User: The target is an RNA polymerase sigma-70 domain-containing protein from Bacillota, and the binder is a 94-residue minibinder.

Target: MFFANFLDLLSHAVYLLLHVTGAGSFPRALGAQAERQALSEMAAGSAAARQRLIEHNLRLVAHIVKKYYVSGSDQEDLVSIGTIGLIKAVDTFDAGKGIRLSSYASKCIENAMLTRERYGG

Starting binder: MTLRELLEEYGFTEEQIEAIIEAAQYGEDPNEFWDVVLDFTFGGAVDLNDPAILEFMSLSQYLVDVIDEAREAGKSPEEILEALDAYVDRWASR

Folding the sequences together gives this model.
Amino acid sequence: MFFANFLDLLSHAVYLLLHVTGAGSFPRALGAQAERQALSEMAAGSAAARQRLIEHNLRLVAHIVKKYYVSGSDQEDLVSIGTIGLIKAVDTFDAGKGIRLSSYASKCIENAMLTRERYGG
Amino acid sequence: MTLRELLEEYGFTEEQIEAIIEAAQYGEDPNEFWDVVLDFTFGGAVDLNDPAILEFMSLSQYLVDVIDEAREAGKSPEEILEALDAYVDRWASR
């Protein structure tokens, strides 16, 4: 585990990948079985599973940030806000209904961005 | 119901639908399909308070799994689309 803030490292990685535009540079989306397994392991206390769930959903943050960045906002801040939303989604997701994590996470990420716009610059 | 018909119901244009289906059939990996769907979904006026949009998001991620399994089994582009259509049809019938 790094000494640096995990959120800062993830946010900078997403930011760099957005600017490099490397095709296929983001980790692949987890399949349904792998997602369920990671969620189960996280519920049992696995920090590695939690990190895997976050890392394998960074594509989603990148796509949502592009929607909001078109307005000329500070992209680094949007990436940080979106990553916070993703982390909240991973930490609060109820896995019991056949809904995939990305569906819930999309809402959490967008809410985080909208809340930032309402209360701060 | 086919994948094309589903995408039409969600309001994707013919160009978008063709790009999505092409990525599914001929992309180098299943994430190309996912990236195209996400780009078009968030590039437009999407309302994440709409339960139908949230259901579509979940369905599209399950479709990545369908593509991945079909490619691992050596299926042709035509067989990949057939598998997607079958999954969408079962989803629509539940």

What is the site like?

Advisor: It spans the target's helical stretches R59 to K67 and S102 to L114, plus loops around R28 and R100. Basic side chains lie alongside the nonpolar L60 and I64, facing the binder's helices 3 and 4. All structures and outcomes here are predictions, not experimental measurements.

User: What do the binder substitutions N31D, S58N and Y62W do?

Advisor: In helix 3, N31 touches target R28, A29 and R59. In helix 4, S58 meets target R100, and Y62 meets A32, G98 and R100. The variant outperforms the start in silico and becomes the incumbent, the base for further substitutions. D31 adds salt bridges to R28 and R59, N58 reaches G98 and I99, and W62 rests against G98. Charge pairing plausibly helps, though no substitution is isolated.

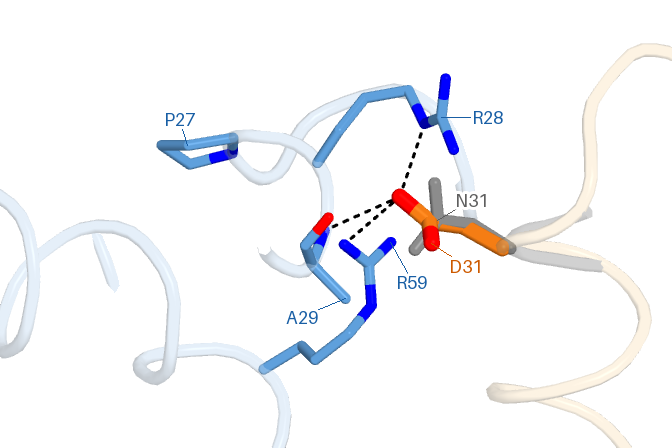
N31D with target P27, R28, A29 and R59, showing the old side chain gray, the new one orange and the target blue. Here and below, any dashes link polar atoms that lie close in one sampled model; some don't hold up in repeat predictions, and the text doesn't count them.

User: What about Q61S?

Advisor: Q61, in helix 4, hydrogen-bonds to target E35 and S102 and leans on R100. The result is a predicted loss. Serine retains R100 and an S102 bond, but gives up E35 and the S102 backbone, which may explain the cost in this design.

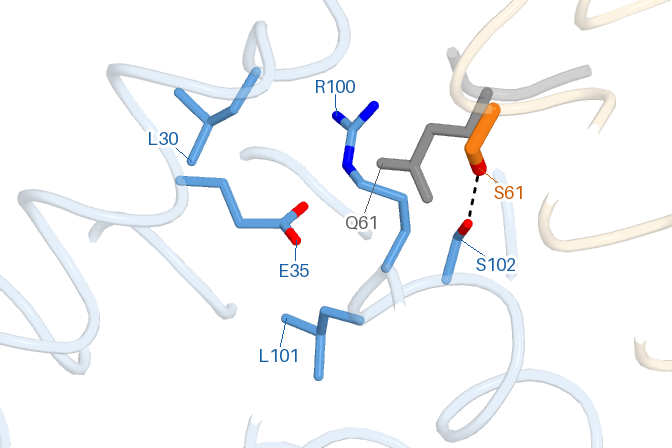
Q61S with target E35, R100 and S102.

User: And L54H?

Advisor: L54, in helix 4, lies against target S103 and K107. Histidine scores below the incumbent. It bonds to target S106, but binder W34, D39 and V46 lose contacts, suggesting that the polar ring disturbs the wider fit.

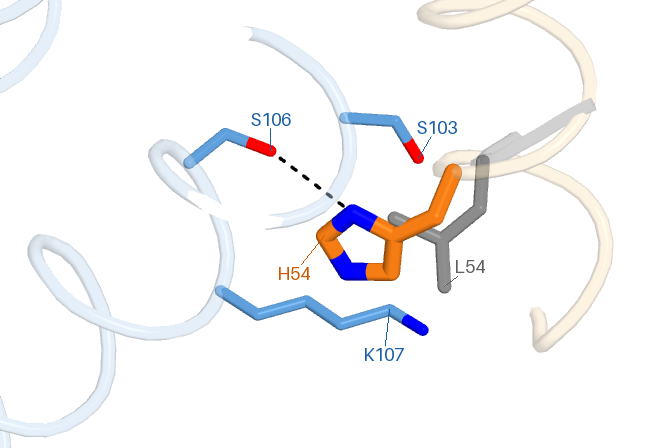
L54H with target S103, S106 and K107.

User: How do D31N, W34F and Q61A fare?

Advisor: D31 pairs with target R28 and R59, helix 3's W34 touches R59 and S102, and Q61 bonds to E35 and S102. The predicted loss is large. Those salt bridges, the ring's R59 contact and the glutamine's bonds all disappear, and any could contribute.

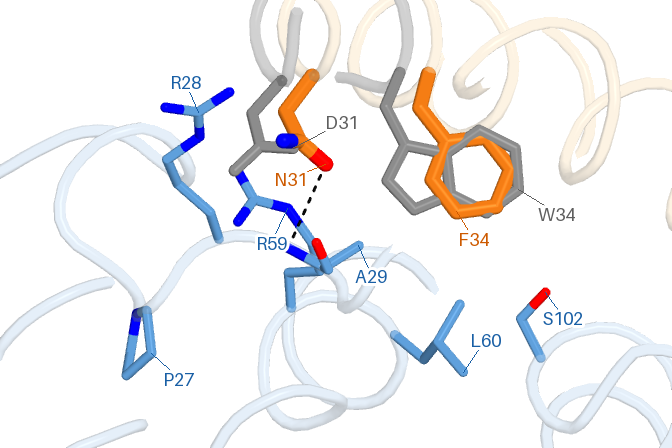
D31N and W34F with target R28, R59 and S102.

User: What happens with M57I?

Advisor: M57, in helix 4, touches target S103 and S106. This round brings a predicted gain, and I57 is carried forward. Isoleucine touches only S103, but binder W34 gains target A29 and L54 regains a backbone bond to S103, so the benefit may be indirect.

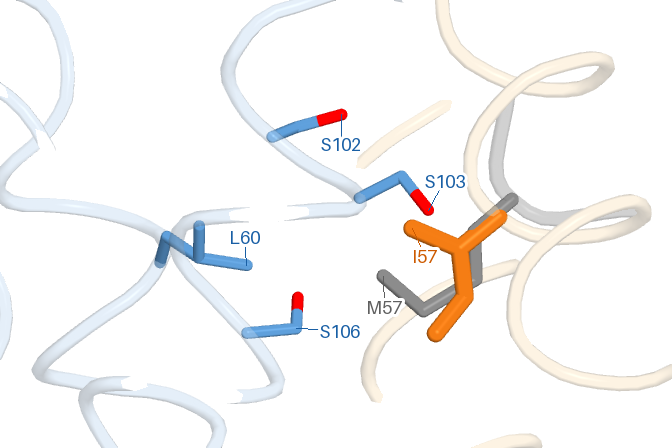
M57I with target L60, S102, S103 and S106.

User: And S60V?

Advisor: S60, in helix 4, has no lasting target contact. Valine underperforms in silico. It finds no partner either, while binder W34 loses target A29 and L38 loses target L60. Local contacts do not explain why.

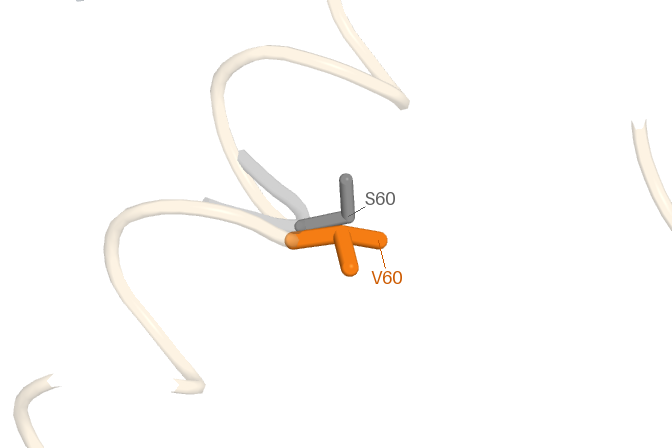
S60V, with no target residue close enough to draw.

User: What about D35L, N49Y and W62E?

Advisor: D35, in helix 3, engages target R59 and H63, loop residue N49 bonds to K107, and W62 meets A32, G98 and R100. The variant scores far below the incumbent and cannot be placed reliably. Removing a salt-bridging acid and a broad aromatic surface may both matter.

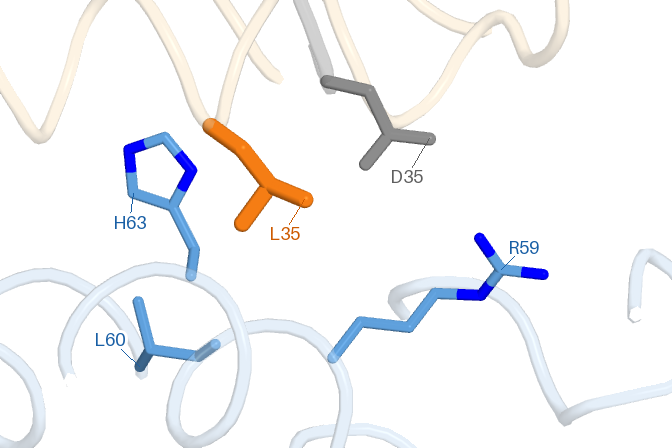
D35L with target R59, L60 and H63.

User: And L48E, Q61R and D65G?

Advisor: Loop residue L48 touches target S106 and E110, Q61 bonds to E35 and S102, and helix 4's D65 pairs with R100. A large predicted loss follows, leaving the binding geometry uncertain. Arginine may repel R100, while glycine removes an acid and could loosen the helix.

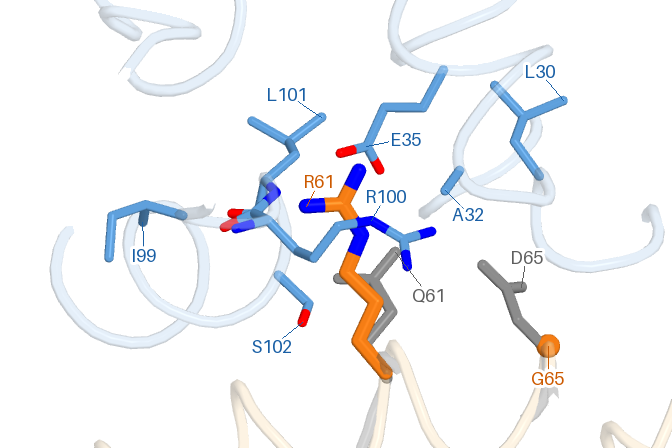
Q61R and D65G overlaid on the earlier pose, with target A32, E35, R100 and S102.

User: What do L38Q, F42D and I57E do?

Advisor: In helix 3, L38 covers target L60 and H63, and F42 covers I64. I57 meets target S103. The combination underperforms badly in silico, with no dependable placement. Polar replacements probably suit the nonpolar patch poorly.

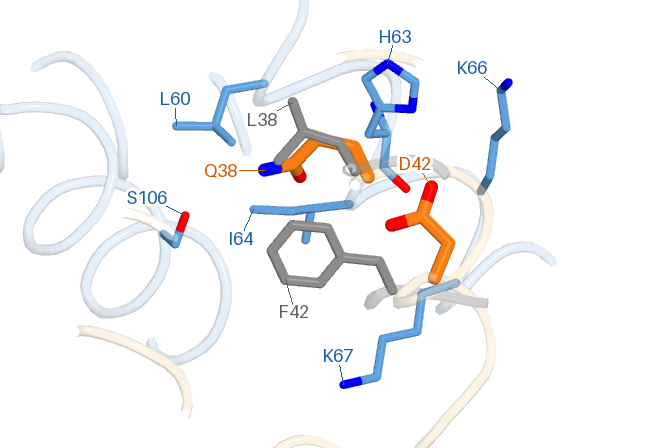
F42D and L38Q overlaid on the earlier pose, with target L60, H63 and I64.

User: How about D31Q, L38N and I57Y?

Advisor: D31 bridges target R28 and R59, L38 touches L60 and H63, and I57 touches S103. This round scores far below the incumbent. Q31 lacks the salt bridges, N38 keeps only H63, and Y57 still meets S103. Lost charge pairing and nonpolar cover are plausible causes.

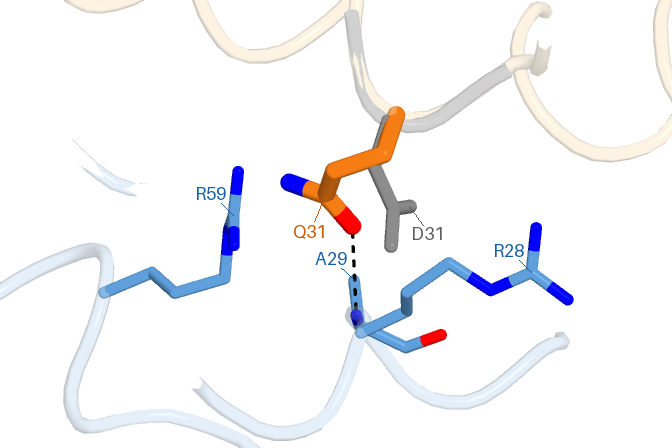
D31Q with target R28, A29 and R59.

User: And E9K, F42M and Q61K?

Advisor: E9, in helix 1, has no regular target partner. F42 rests on target I64, and Q61 meets E35, R100 and S102. The predicted loss is large, and no trustworthy arrangement emerges. Added positive charge may be unwelcome at this basic site.

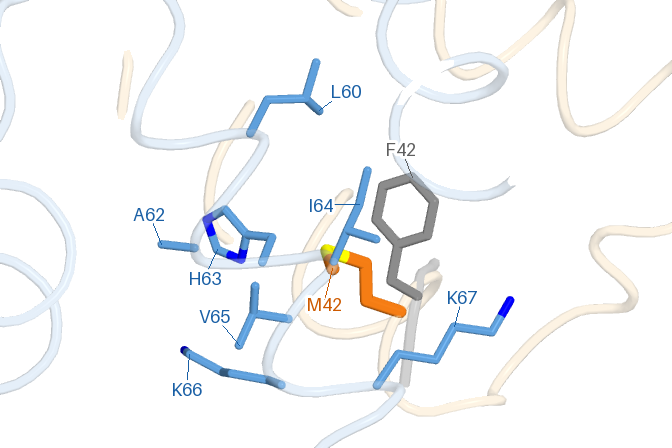
F42M overlaid on the earlier pose, with target H63, I64 and K67.

User: What about W34F, G43S and W62Y?

Advisor: W34 touches target A29, R59 and S102, G43 in helix 3 has no stable contact, and W62 meets target A32, G98 and R100. The variant underperforms heavily in silico. F34 only grazes S102, S43 gains nothing, and Y62 keeps the same partners. The smaller ring at 34 is a suspect, though it is not isolated.

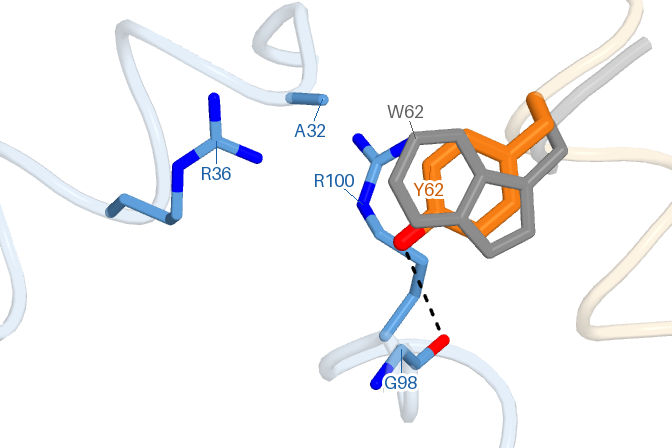
W62Y with target A32, R36, G98 and R100.

User: And L48Y, I57Q and Q61L?

Advisor: L48 meets target S106 and E110, I57 meets S103, and Q61 bonds to E35 and S102. The design scores far below the incumbent, its position unresolved. Leucine's side chain cannot hydrogen-bond, and tyrosine may crowd the loop.

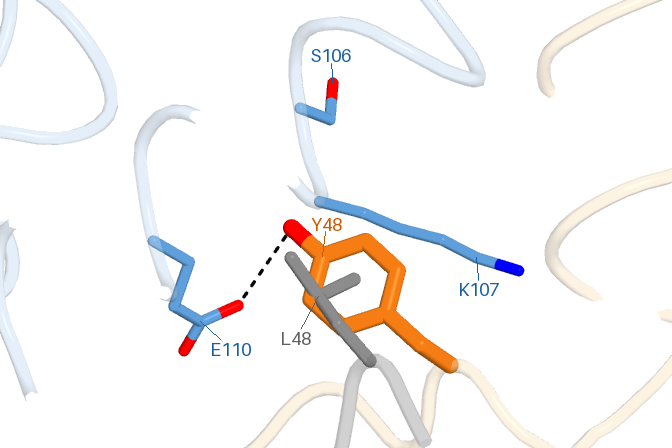
L48Y with target S106, K107 and E110.

User: What does D39T do?

Advisor: D39, in helix 3, forms a salt bridge with target K66. Threonine gives a predicted loss. It merely brushes target H63, so the missing charge pair is the likely cause.

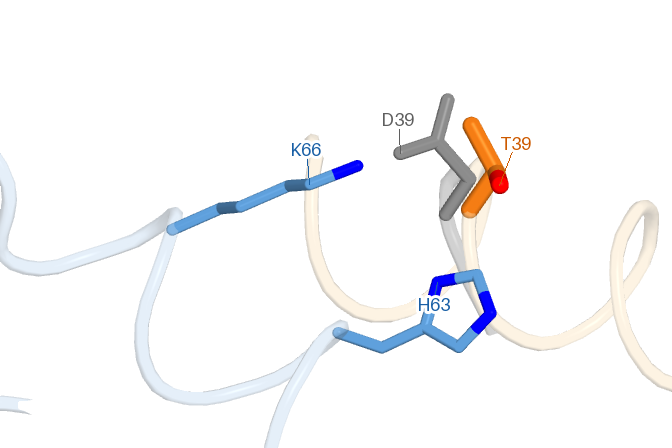
D39T with target H63 and K66.

User: And L48F?

Advisor: L48 sits against target S106 and E110. Phenylalanine underperforms in silico. It keeps both partners, so the contacts offer no clear explanation.

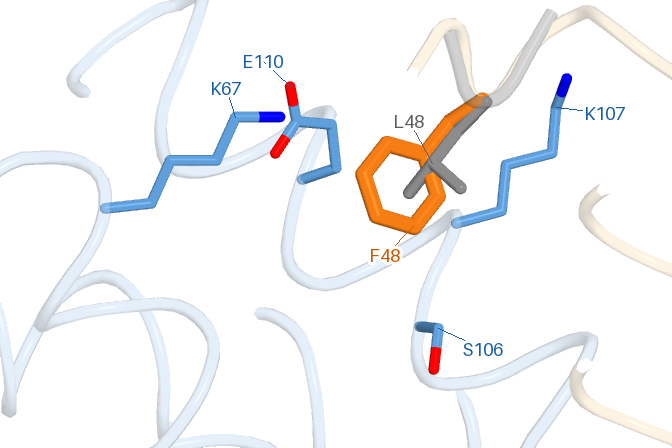
L48F with target K67, S106, K107 and E110.

User: How do D29S, F42M and Q61S fare?

Advisor: Loop residue D29 grazes target R28, F42 touches I64, and Q61 bonds to E35 and S102. The variant scores above the incumbent and replaces it. S29 hydrogen-bonds to R28, M42 spans I64 and K67, and S61 holds R100 and S102. Binder L48 also reaches target I64. Since Q61S alone is a loss in an earlier design, its companions may compensate, perhaps through methionine's flexible reach.

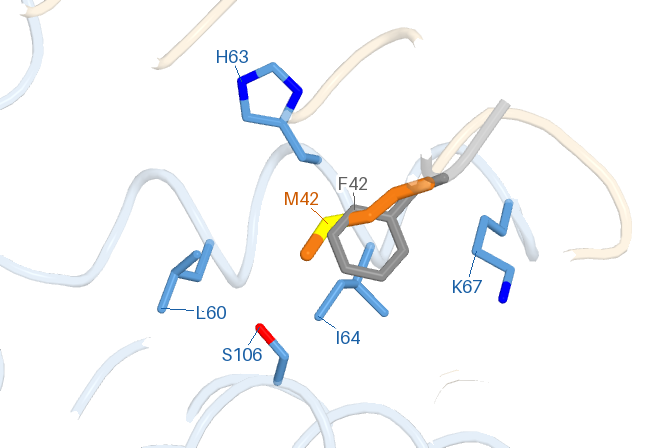
F42M with target L60, I64 and K67.

User: What about S61W?

Advisor: S61 lies against target R100 and bonds to S102. Tryptophan brings a large predicted loss, without a reliable placement. Its bulky ring probably does not fit this polar spot.

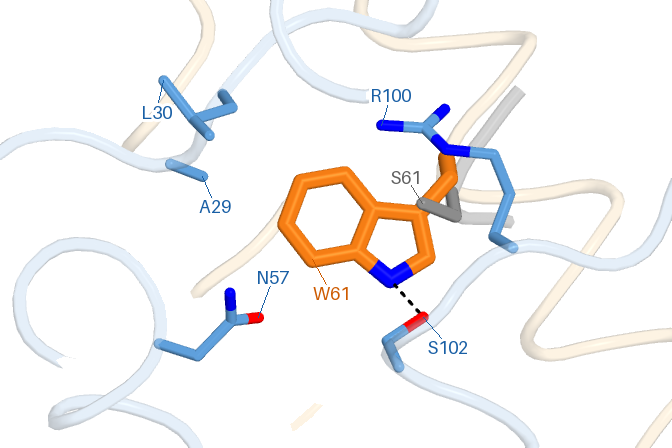
S61W with target L30, R100 and S102.

User: And D35M, V46W and L48F?

Advisor: D35 engages target R59 and H63, the loop backbone at V46 bonds to K67, and L48 touches I64, S106 and E110. This round scores far below the incumbent. M35 keeps H63 without the R59 salt bridge, W46 has no settled partner, and F48 shifts to S106 and K107. Binder D31 also loses target R28, suggesting widespread disruption.

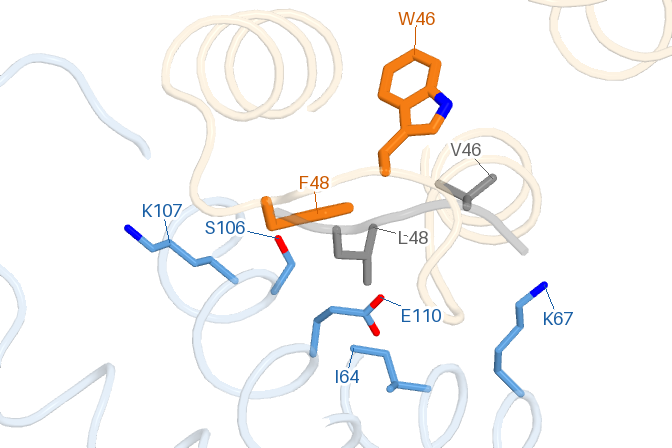
L48F and V46W with target I64, K67, S106, K107 and E110.

User: Which design is best overall?

Advisor: The incumbent carrying D29S, N31D, F42M, M57I, S58N, Q61S and Y62W scores far above the start, with a confidently predicted interface.

Final binder: MTLRELLEEYGFTEEQIEAIIEAAQYGESPDEFWDVVLDFTMGGAVDLNDPAILEFINLSSWLVDVIDEAREAGKSPEEILEALDAYVDRWASR

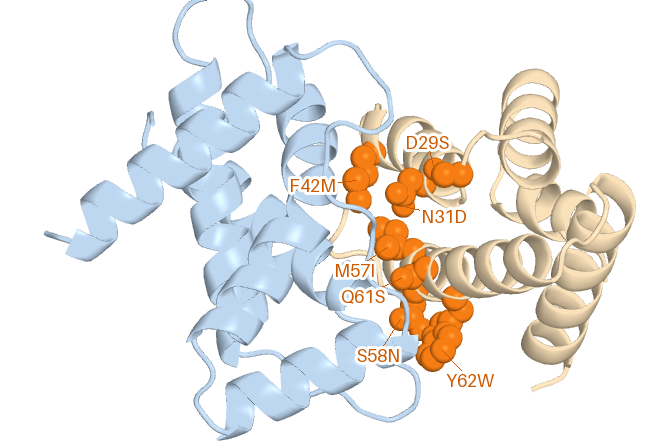
The final complex, with the target pale blue, the binder pale orange and side chains that differ from the start as orange spheres.

User: What does this target want from a binder?

Advisor: The predictions favor acids facing its basic residues: binder D31 at target R28 and R59, D35 at R59, D39 at K66, and D65 at R100. Of these, only D39 is tested alone.

They also favor fitted nonpolar side chains, with binder L38, M42 and L48 around target L60 and I64, L54 against K107, and I57 against S103. Tryptophans at binder positions 34 and 62 lie against target R59 and R100, while the small polar S29, N58 and S61 supply hydrogen bonds. Much of this support comes from combined substitutions.

At binder position 61, the predictions favor glutamine or, depending on context, serine. They argue against tryptophan there and, less directly, against positive charge. They also disfavor removing the paired acids, making 38 polar, shrinking 34, placing rings at 48 or 54, and putting valine at 60.